Side chain choices for a minibinder against ribosomal protein uL24

The starting design is a helical minibinder of 82 residues that sits against the loops and strands of uL24, a large ribosomal subunit protein from Bacillota. All structures and binding effects here are computed, and none has been tested experimentally.

Target sequence: MNIKKNDTVVVLSGKDKGKKGKVLESMPASGKLVIEGINVATCHVKPKKQGEEGGIISREIPIYASKVMLVCPKCGKATRHAVKLADGKKARVCKKCGQEI

Starting binder: SELDEIIEEQFERAFAELFFFRERLEPSPEELRARFVVILRRRLRAYMSERELDEMARSFTPQDLVDILEIREEAGEFDEYR

In silico complex, binder last:
Amino acid sequence: MNIKKNDTVVVLSGKDKGKKGKVLESMPASGKLVIEGINVATCHVKPKKQGEEGGIISREIPIYASKVMLVCPKCGKATRHAVKLADGKKARVCKKCGQEI
Amino acid sequence: SELDEIIEEQFERAFAELFFFRERLEPSPEELRARFVVILRRRLRAYMSERELDEMARSFTPQDLVDILEIREEAGEFDEYR
Repeated sequence: MNIKKNDTVVVLSGKDKGKKGKVLESMPASGKLVIEGINVATCHVKPKKQGEEGGIISREIPIYASKVMLVCPKCGKATRHAVKLADGKKARVCKKCGQEI
Repeated sequence: SELDEIIEEQFERAFAELFFFRERLEPSPEELRARFVVILRRRLRAYMSERELDEMARSFTPQDLVDILEIREEAGEFDEYR
């Protein structure tokens, strides 16, 4: 997957359309991302044992990577990347500004 | 991985194909989604199980595709295909 942990992305559709967030986890096997503050759901947690706190928690639910675009940290625009070799390794390069992401 | 890159490329091509369908035929959102499902199945069936394809296709509503194409077009993603 080309979008990686700590990348900034913008959401393209749904309730979070237009919001940006930092990728907390990438899930390449399922093609999904966990993004800070995006696709947040509330979960009701019931105590299973004495001493455990029950209640309502919020957590970021994974979304498909195809529903976001990478935001270039250098120019700040939503962008498609190009892959180039640098020092024998693949590098992601912003197609809009040409800077390495 | 190589497989992840191939799948990602196929998604990009699928959205480009869908964009030109939109431009030529001005479909309703529902028609847009129906075409997207056909495109996705054709492009990705070699790389994903039918269950995975069905789940992924169902995750896209008609309005999702309208929004995705609009933002990707504004970002210039389809300029090289015009």

Helix 4 supplies much of the interface. Its Asp64 and Asp67 form salt bridges with target Lys67 and Lys17, while its Ile68, Ile71 and Arg72 gather around target Leu12. From helix 1, Glu8 reaches target Asn2, and Phe11 and Phe15 rest on target Ser66. Helix 3 lies against target Tyr64, and helix 5 meets target Arg80. Each mutant of the binder is compared with the reference, meaning the best design so far.

Q: Can Ile71Tyr be regarded as beneficial for engaging the target?

A: Yes, the predicted benefit is large. The isoleucine in helix 4 lies against target Leu12 and Lys17. Tyrosine keeps Leu12 and trades the lysine for Val10, on a target strand. The larger ring probably covers this hydrophobic patch better than a short, branched chain can. This mutant becomes the reference.

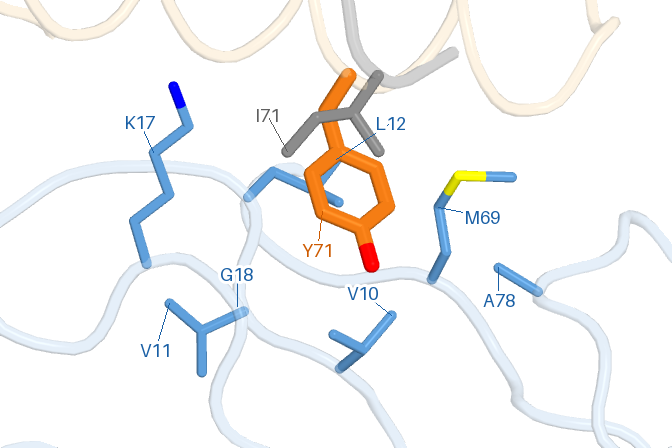
Ile71Tyr, with the old side chain in gray, the new one in orange, and target residues including Val10, Leu12 and Lys17 in blue. Throughout, dashed lines are the polar contacts of just the one model drawn; some don't hold up in repeat predictions, and the text doesn't count them.

Q: Would the binder bind better or worse after Glu8Leu?

A: Worse, according to the prediction. The glutamate in helix 1 rests on target Asn2 and hydrogen bonds to its backbone. A leucine side chain cannot make that bond and only grazes Asn2, which may explain the loss. Glu8 stays.

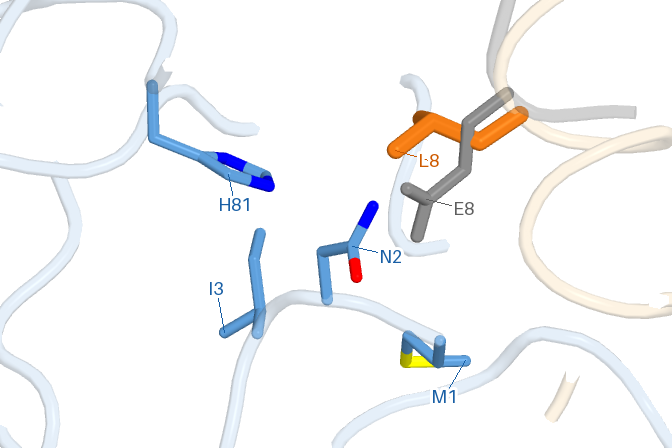
Glu8Leu beside target Met1, Asn2 and Ile3.

Q: What is the call on Glu8Ser + Asp64Gln: keep, cut or indifferent?

A: Cut, because predicted binding worsens sharply. Serine seems too short to retain the backbone hydrogen bond to target Asn2. In helix 4, the neutral glutamine still touches target Ser13 but gives up the hydrogen bond to it and the salt bridge with target Lys67. Binder Asp67 also loses its packing against target Lys17. The cost cannot be divided between the two substitutions.

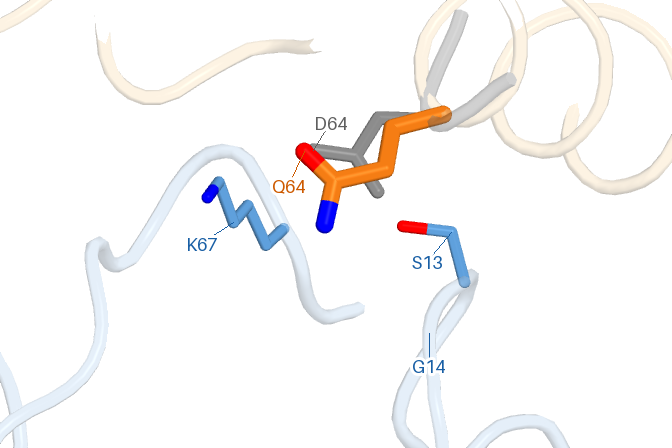
Asp64Gln with target Ser13, Gly14 and Lys67.

Q: Does the Asp4Ala + Tyr71Phe mutant gain or lose affinity?

A: It gains predicted affinity. In helix 1, alanine settles against target Met1 and Pro28, which the aspartate only brushes in the reference. Without its hydroxyl, the ring at binder position 71 keeps target Val10 and Leu12 and adds Met69 and Ala78. Both substitutions put less polar side chains on nonpolar surfaces, so either could be responsible. Both enter the reference.

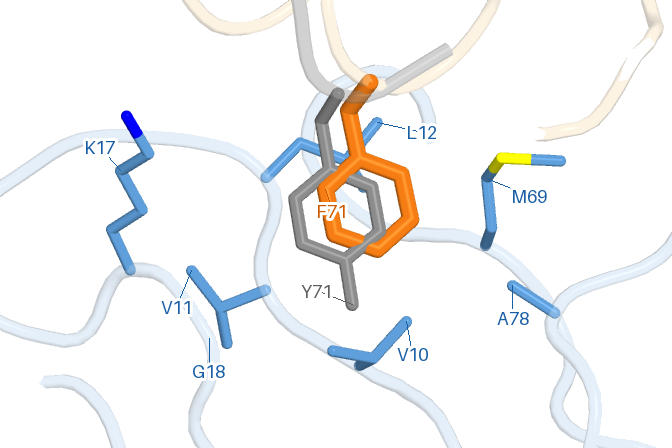
Tyr71Phe among target Val10, Leu12, Met69 and Ala78.

Q: Is Glu55Phe + Phe60Met beneficial for binding?

A: No, it is predicted to be strongly detrimental. Position 55 in helix 3 hardly reaches target Tyr64 with either side chain. In the binder loop that follows, Phe60 lies against target Lys67, whereas methionine only skims Lys67 and Ser66. Binder Ala4 also slips off target Pro28. The pair may be exchanging a useful ring for one with little to cover, and it is dropped.

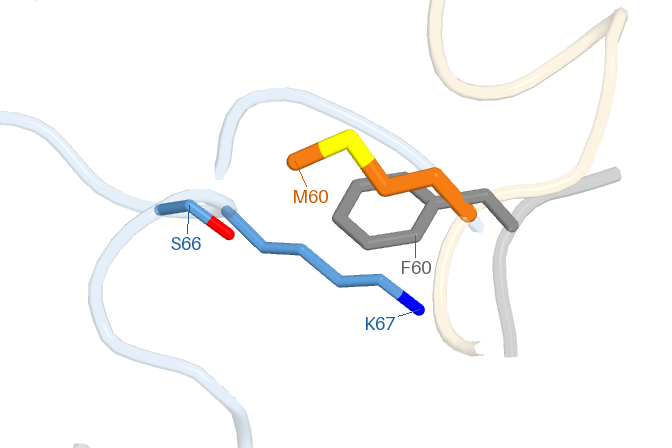
Phe60Met next to target Ser66 and Lys67.

Q: Would binding be better or worse after Asp64Asn?

A: Worse, as modeled. Asparagine is about the size of aspartate and preserves the hydrogen bond and packing with target Ser13, but it cannot form the salt bridge with target Lys67. A new hydrogen bond from binder Asp67 to Ser13 does not make up the difference. This suggests that the charge matters, and the reference retains Asp64.

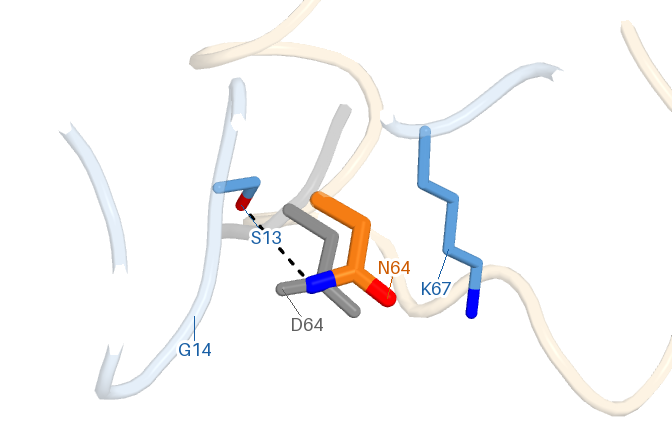
Asp64Asn with target Ser13, Gly14 and Lys67.

Q: Keep, cut or indifferent on Arg72Tyr?

A: Indifferent, with predicted binding flat. Tyrosine in this helix 4 position holds on to target Leu12 and adds Met69, but loses arginine's hydrogen bond to the target Ser66 backbone. Elsewhere, binder Glu77 gains a salt bridge with target Lys96, while binder Phe15 and Ala75 lose their packing on Ser66 and Met69. The changes appear to cancel, and Arg72 stays.

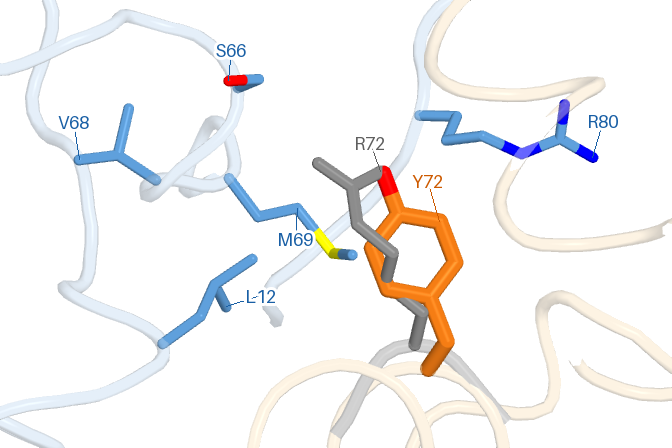
Arg72Tyr among target Leu12, Ser66, Val68 and Met69.

Q: Does Ala4Glu + Phe11Met raise or lower affinity for the target?

A: Neither, as computed affinity is about the same. Both substitutions are in helix 1. Glutamate keeps target Pro28 but lets go of Met1, and methionine has a looser hold on target Ser66 than the ring does. Binder Phe71 also loses target Met69. These lost contacts do not explain the neutral result, and the reference is unchanged.

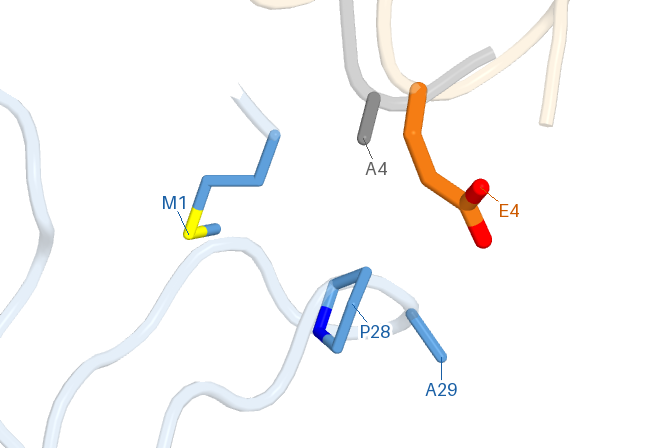
Ala4Glu near target Met1, Pro28 and Ala29.

Q: Can Phe60Tyr + Glu77Gln be counted as beneficial?

A: No, it is predicted to be inconsequential. Tyrosine preserves the ring against target Lys67 and adds a hydrogen bond to Ser66. In helix 5, glutamine leans on target Arg80 as glutamate does. Binder Glu5 and Ser59 gain polar contacts with target Lys90 and Lys67, but binder Asp64 loses its hydrogen bond and salt bridge, and binder Ala4 leaves target Pro28. It looks like an even trade, and neither substitution is carried forward.

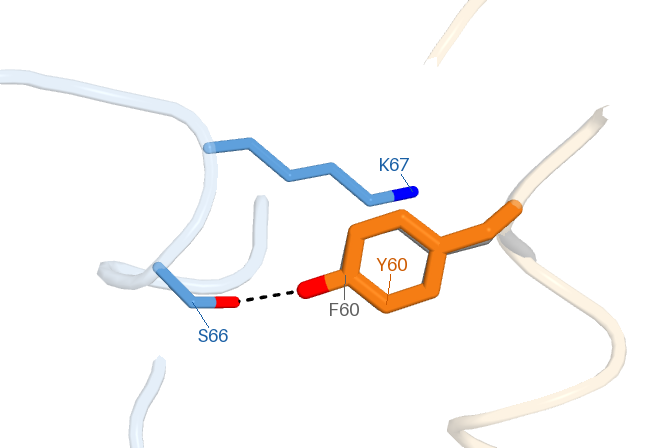
Phe60Tyr next to target Ser66 and Lys67.

Q: Would the binder do better or worse with Glu8Leu + Phe71Ile?

A: Far worse, by prediction. Isoleucine returns to target Leu12 and Lys17, abandoning Val10, Met69 and Ala78. Leucine does lie against target Asn2, which Glu8 only grazes in this reference, but binder Asp64 loses its hydrogen bond to target Ser13. Given the earlier single mutants, both substitutions probably contribute. The reference stands.

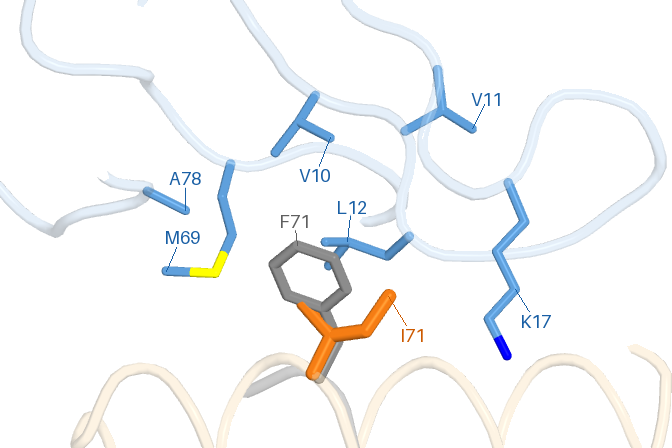
Phe71Ile among target Val10, Leu12, Lys17 and Met69.

Q: What is the call on Phe11Tyr: keep, cut or indifferent?

A: Cut, since modeled binding worsens. Either ring rests on target Ser66, and binder Glu5 even gains a salt bridge with target Lys90. The contacts offer no explanation for the cost of the added hydroxyl.

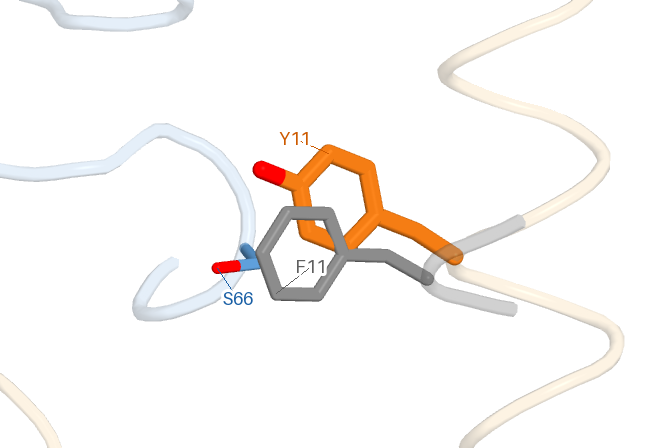
Phe11Tyr beside target Ser66.

Q: Does the Glu5Asp + Phe15Val mutant gain or lose affinity?

A: It is expected to lose affinity. Position 5 in helix 1 makes only glancing contact with the target's N terminus, whichever acid it carries. Further along, Phe15 reaches target Ser66, while the smaller valine finds no lasting contact. That lost reach is a plausible cause, though the pair does not isolate it. Neither substitution is kept.

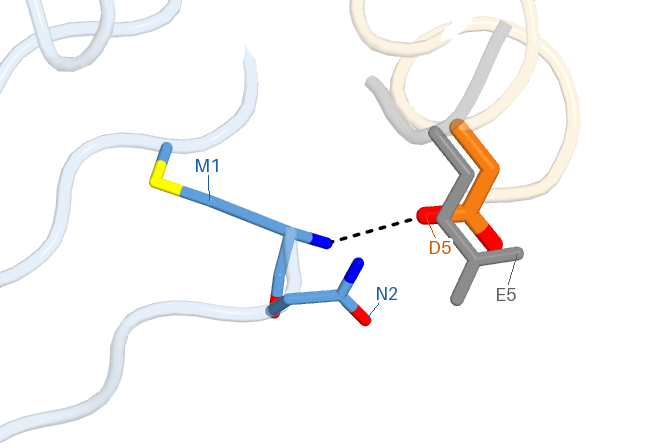
Glu5Asp near target Met1 and Asn2.

Q: Is Phe15His beneficial for engaging the target?

A: No, it makes little predicted difference. Histidine keeps a ring against target Ser66 and adds a hydrogen bond to it. Binder Ile7, Met48 and Glu55 also pick up contacts with target Ala29, Ser30 and Lys32. Why these bring no gain is unclear, although polar groups must shed water to pair up. Phe15 stays.

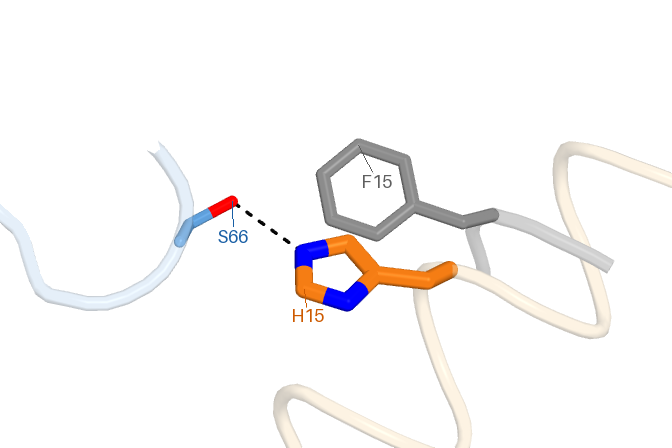
Phe15His beside target Ser66.

Q: Would binding be better or worse after Asp67Tyr + Arg72Leu?

A: Worse, the models suggest. Tyrosine lies against target Leu12 and Lys17 but lacks aspartate's salt bridge to that lysine. Leucine touches target Met69, giving up arginine's contact with Leu12 and its hydrogen bond to the Ser66 backbone. Among other shifts, binder Asp64 picks up target Gly14 and Lys17, while binder Ala4, Phe15 and Ser59 lose packing. The new contacts apparently fail to replace the old ones, and the pair is dropped.

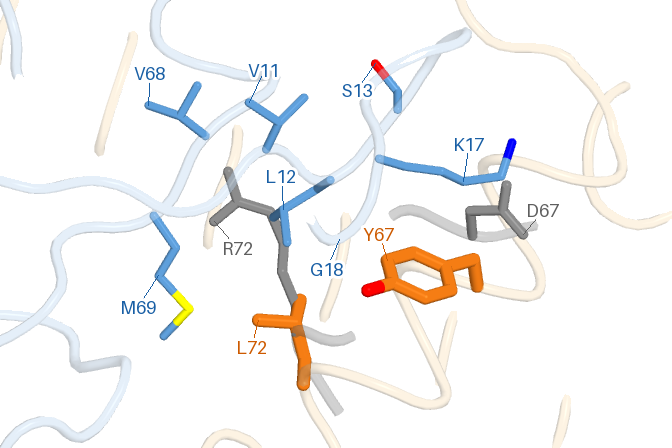
Asp67Tyr + Arg72Leu with target Leu12, Ser13, Lys17 and Met69.

Q: Keep, cut or indifferent on Glu12Ile + Glu74Ile?

A: Keep, because predicted binding improves. In helix 1, Glu12 forms a salt bridge with target Arg80. Isoleucine packs against that arginine instead, and binder Glu9 takes over the bridge, so Arg80 has both nonpolar cover and a charged partner. In helix 4, Glu74 scarcely meets target Lys96, and its replacement has no stable contact.

Binder Arg72 also gains a hydrogen bond to the target Val68 backbone, while binder Ala4 and Phe71 lose target Pro28 and Met69, respectively. The arrangement around Arg80 may explain the gain, but neither substitution is tested alone. Both join the reference.

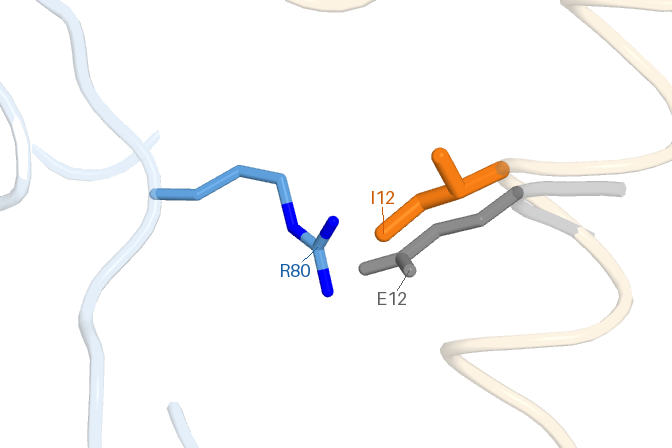
Glu12Ile beside target Arg80.

Q: Does Phe11Met on its own raise or lower affinity?

A: It raises predicted affinity and is kept. Methionine rests on target Ser66 just as phenylalanine does, so the contacts do not reveal why. The same substitution is neutral when paired with Ala4Glu in the earlier reference. That partner may mask a benefit, or the flexible chain may fit better beside the binder's new Ile12.

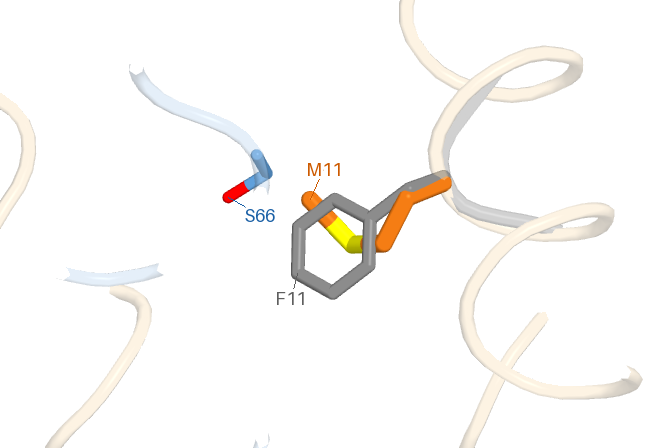
Phe11Met beside target Ser66.

The best design overall carries Asp4Ala + Phe11Met + Glu12Ile + Ile71Phe + Glu74Ile. It is predicted to bind far better than the start, and its interface is modeled with confidence.

Final binder: SELAEIIEEQMIRAFAELFFFRERLEPSPEELRARFVVILRRRLRAYMSERELDEMARSFTPQDLVDILEFREIAGEFDEYR

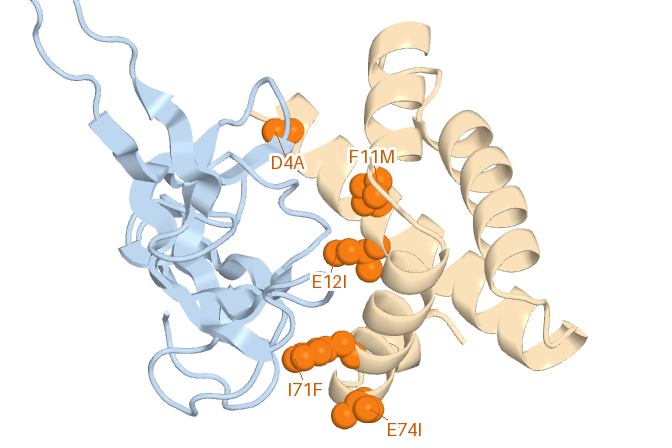
The final complex, with the target in pale blue, the binder in pale orange and the side chains that differ from the start as orange spheres.

For this target, the predictions favor an interface built on helix 4. The clearest preference is for an aromatic ring at binder position 71, over target Val10 and Leu12. Around it, they favor acids facing lysines, with Asp64 at target Lys67 and, less certainly, Asp67 at target Lys17. Binder position 72 accepts arginine or tyrosine, and loop position 60 appears to suit a ring against Lys67.

On helix 1, the predictions favor glutamate at position 8 for the target Asn2 backbone, along with methionine at 11 and phenylalanine or histidine at 15 for target Ser66. Alanine at 4 near target Pro28, isoleucine at 12 against target Arg80, and isoleucine at 74 in helix 4 have support only as members of pairs. The models disfavor isoleucine at 71, a neutral amide at 64, leucine at 8 and tyrosine at 11. Paired mutants also argue against removing the rings at 15 and 60, or making 67 and 72 hydrophobic together.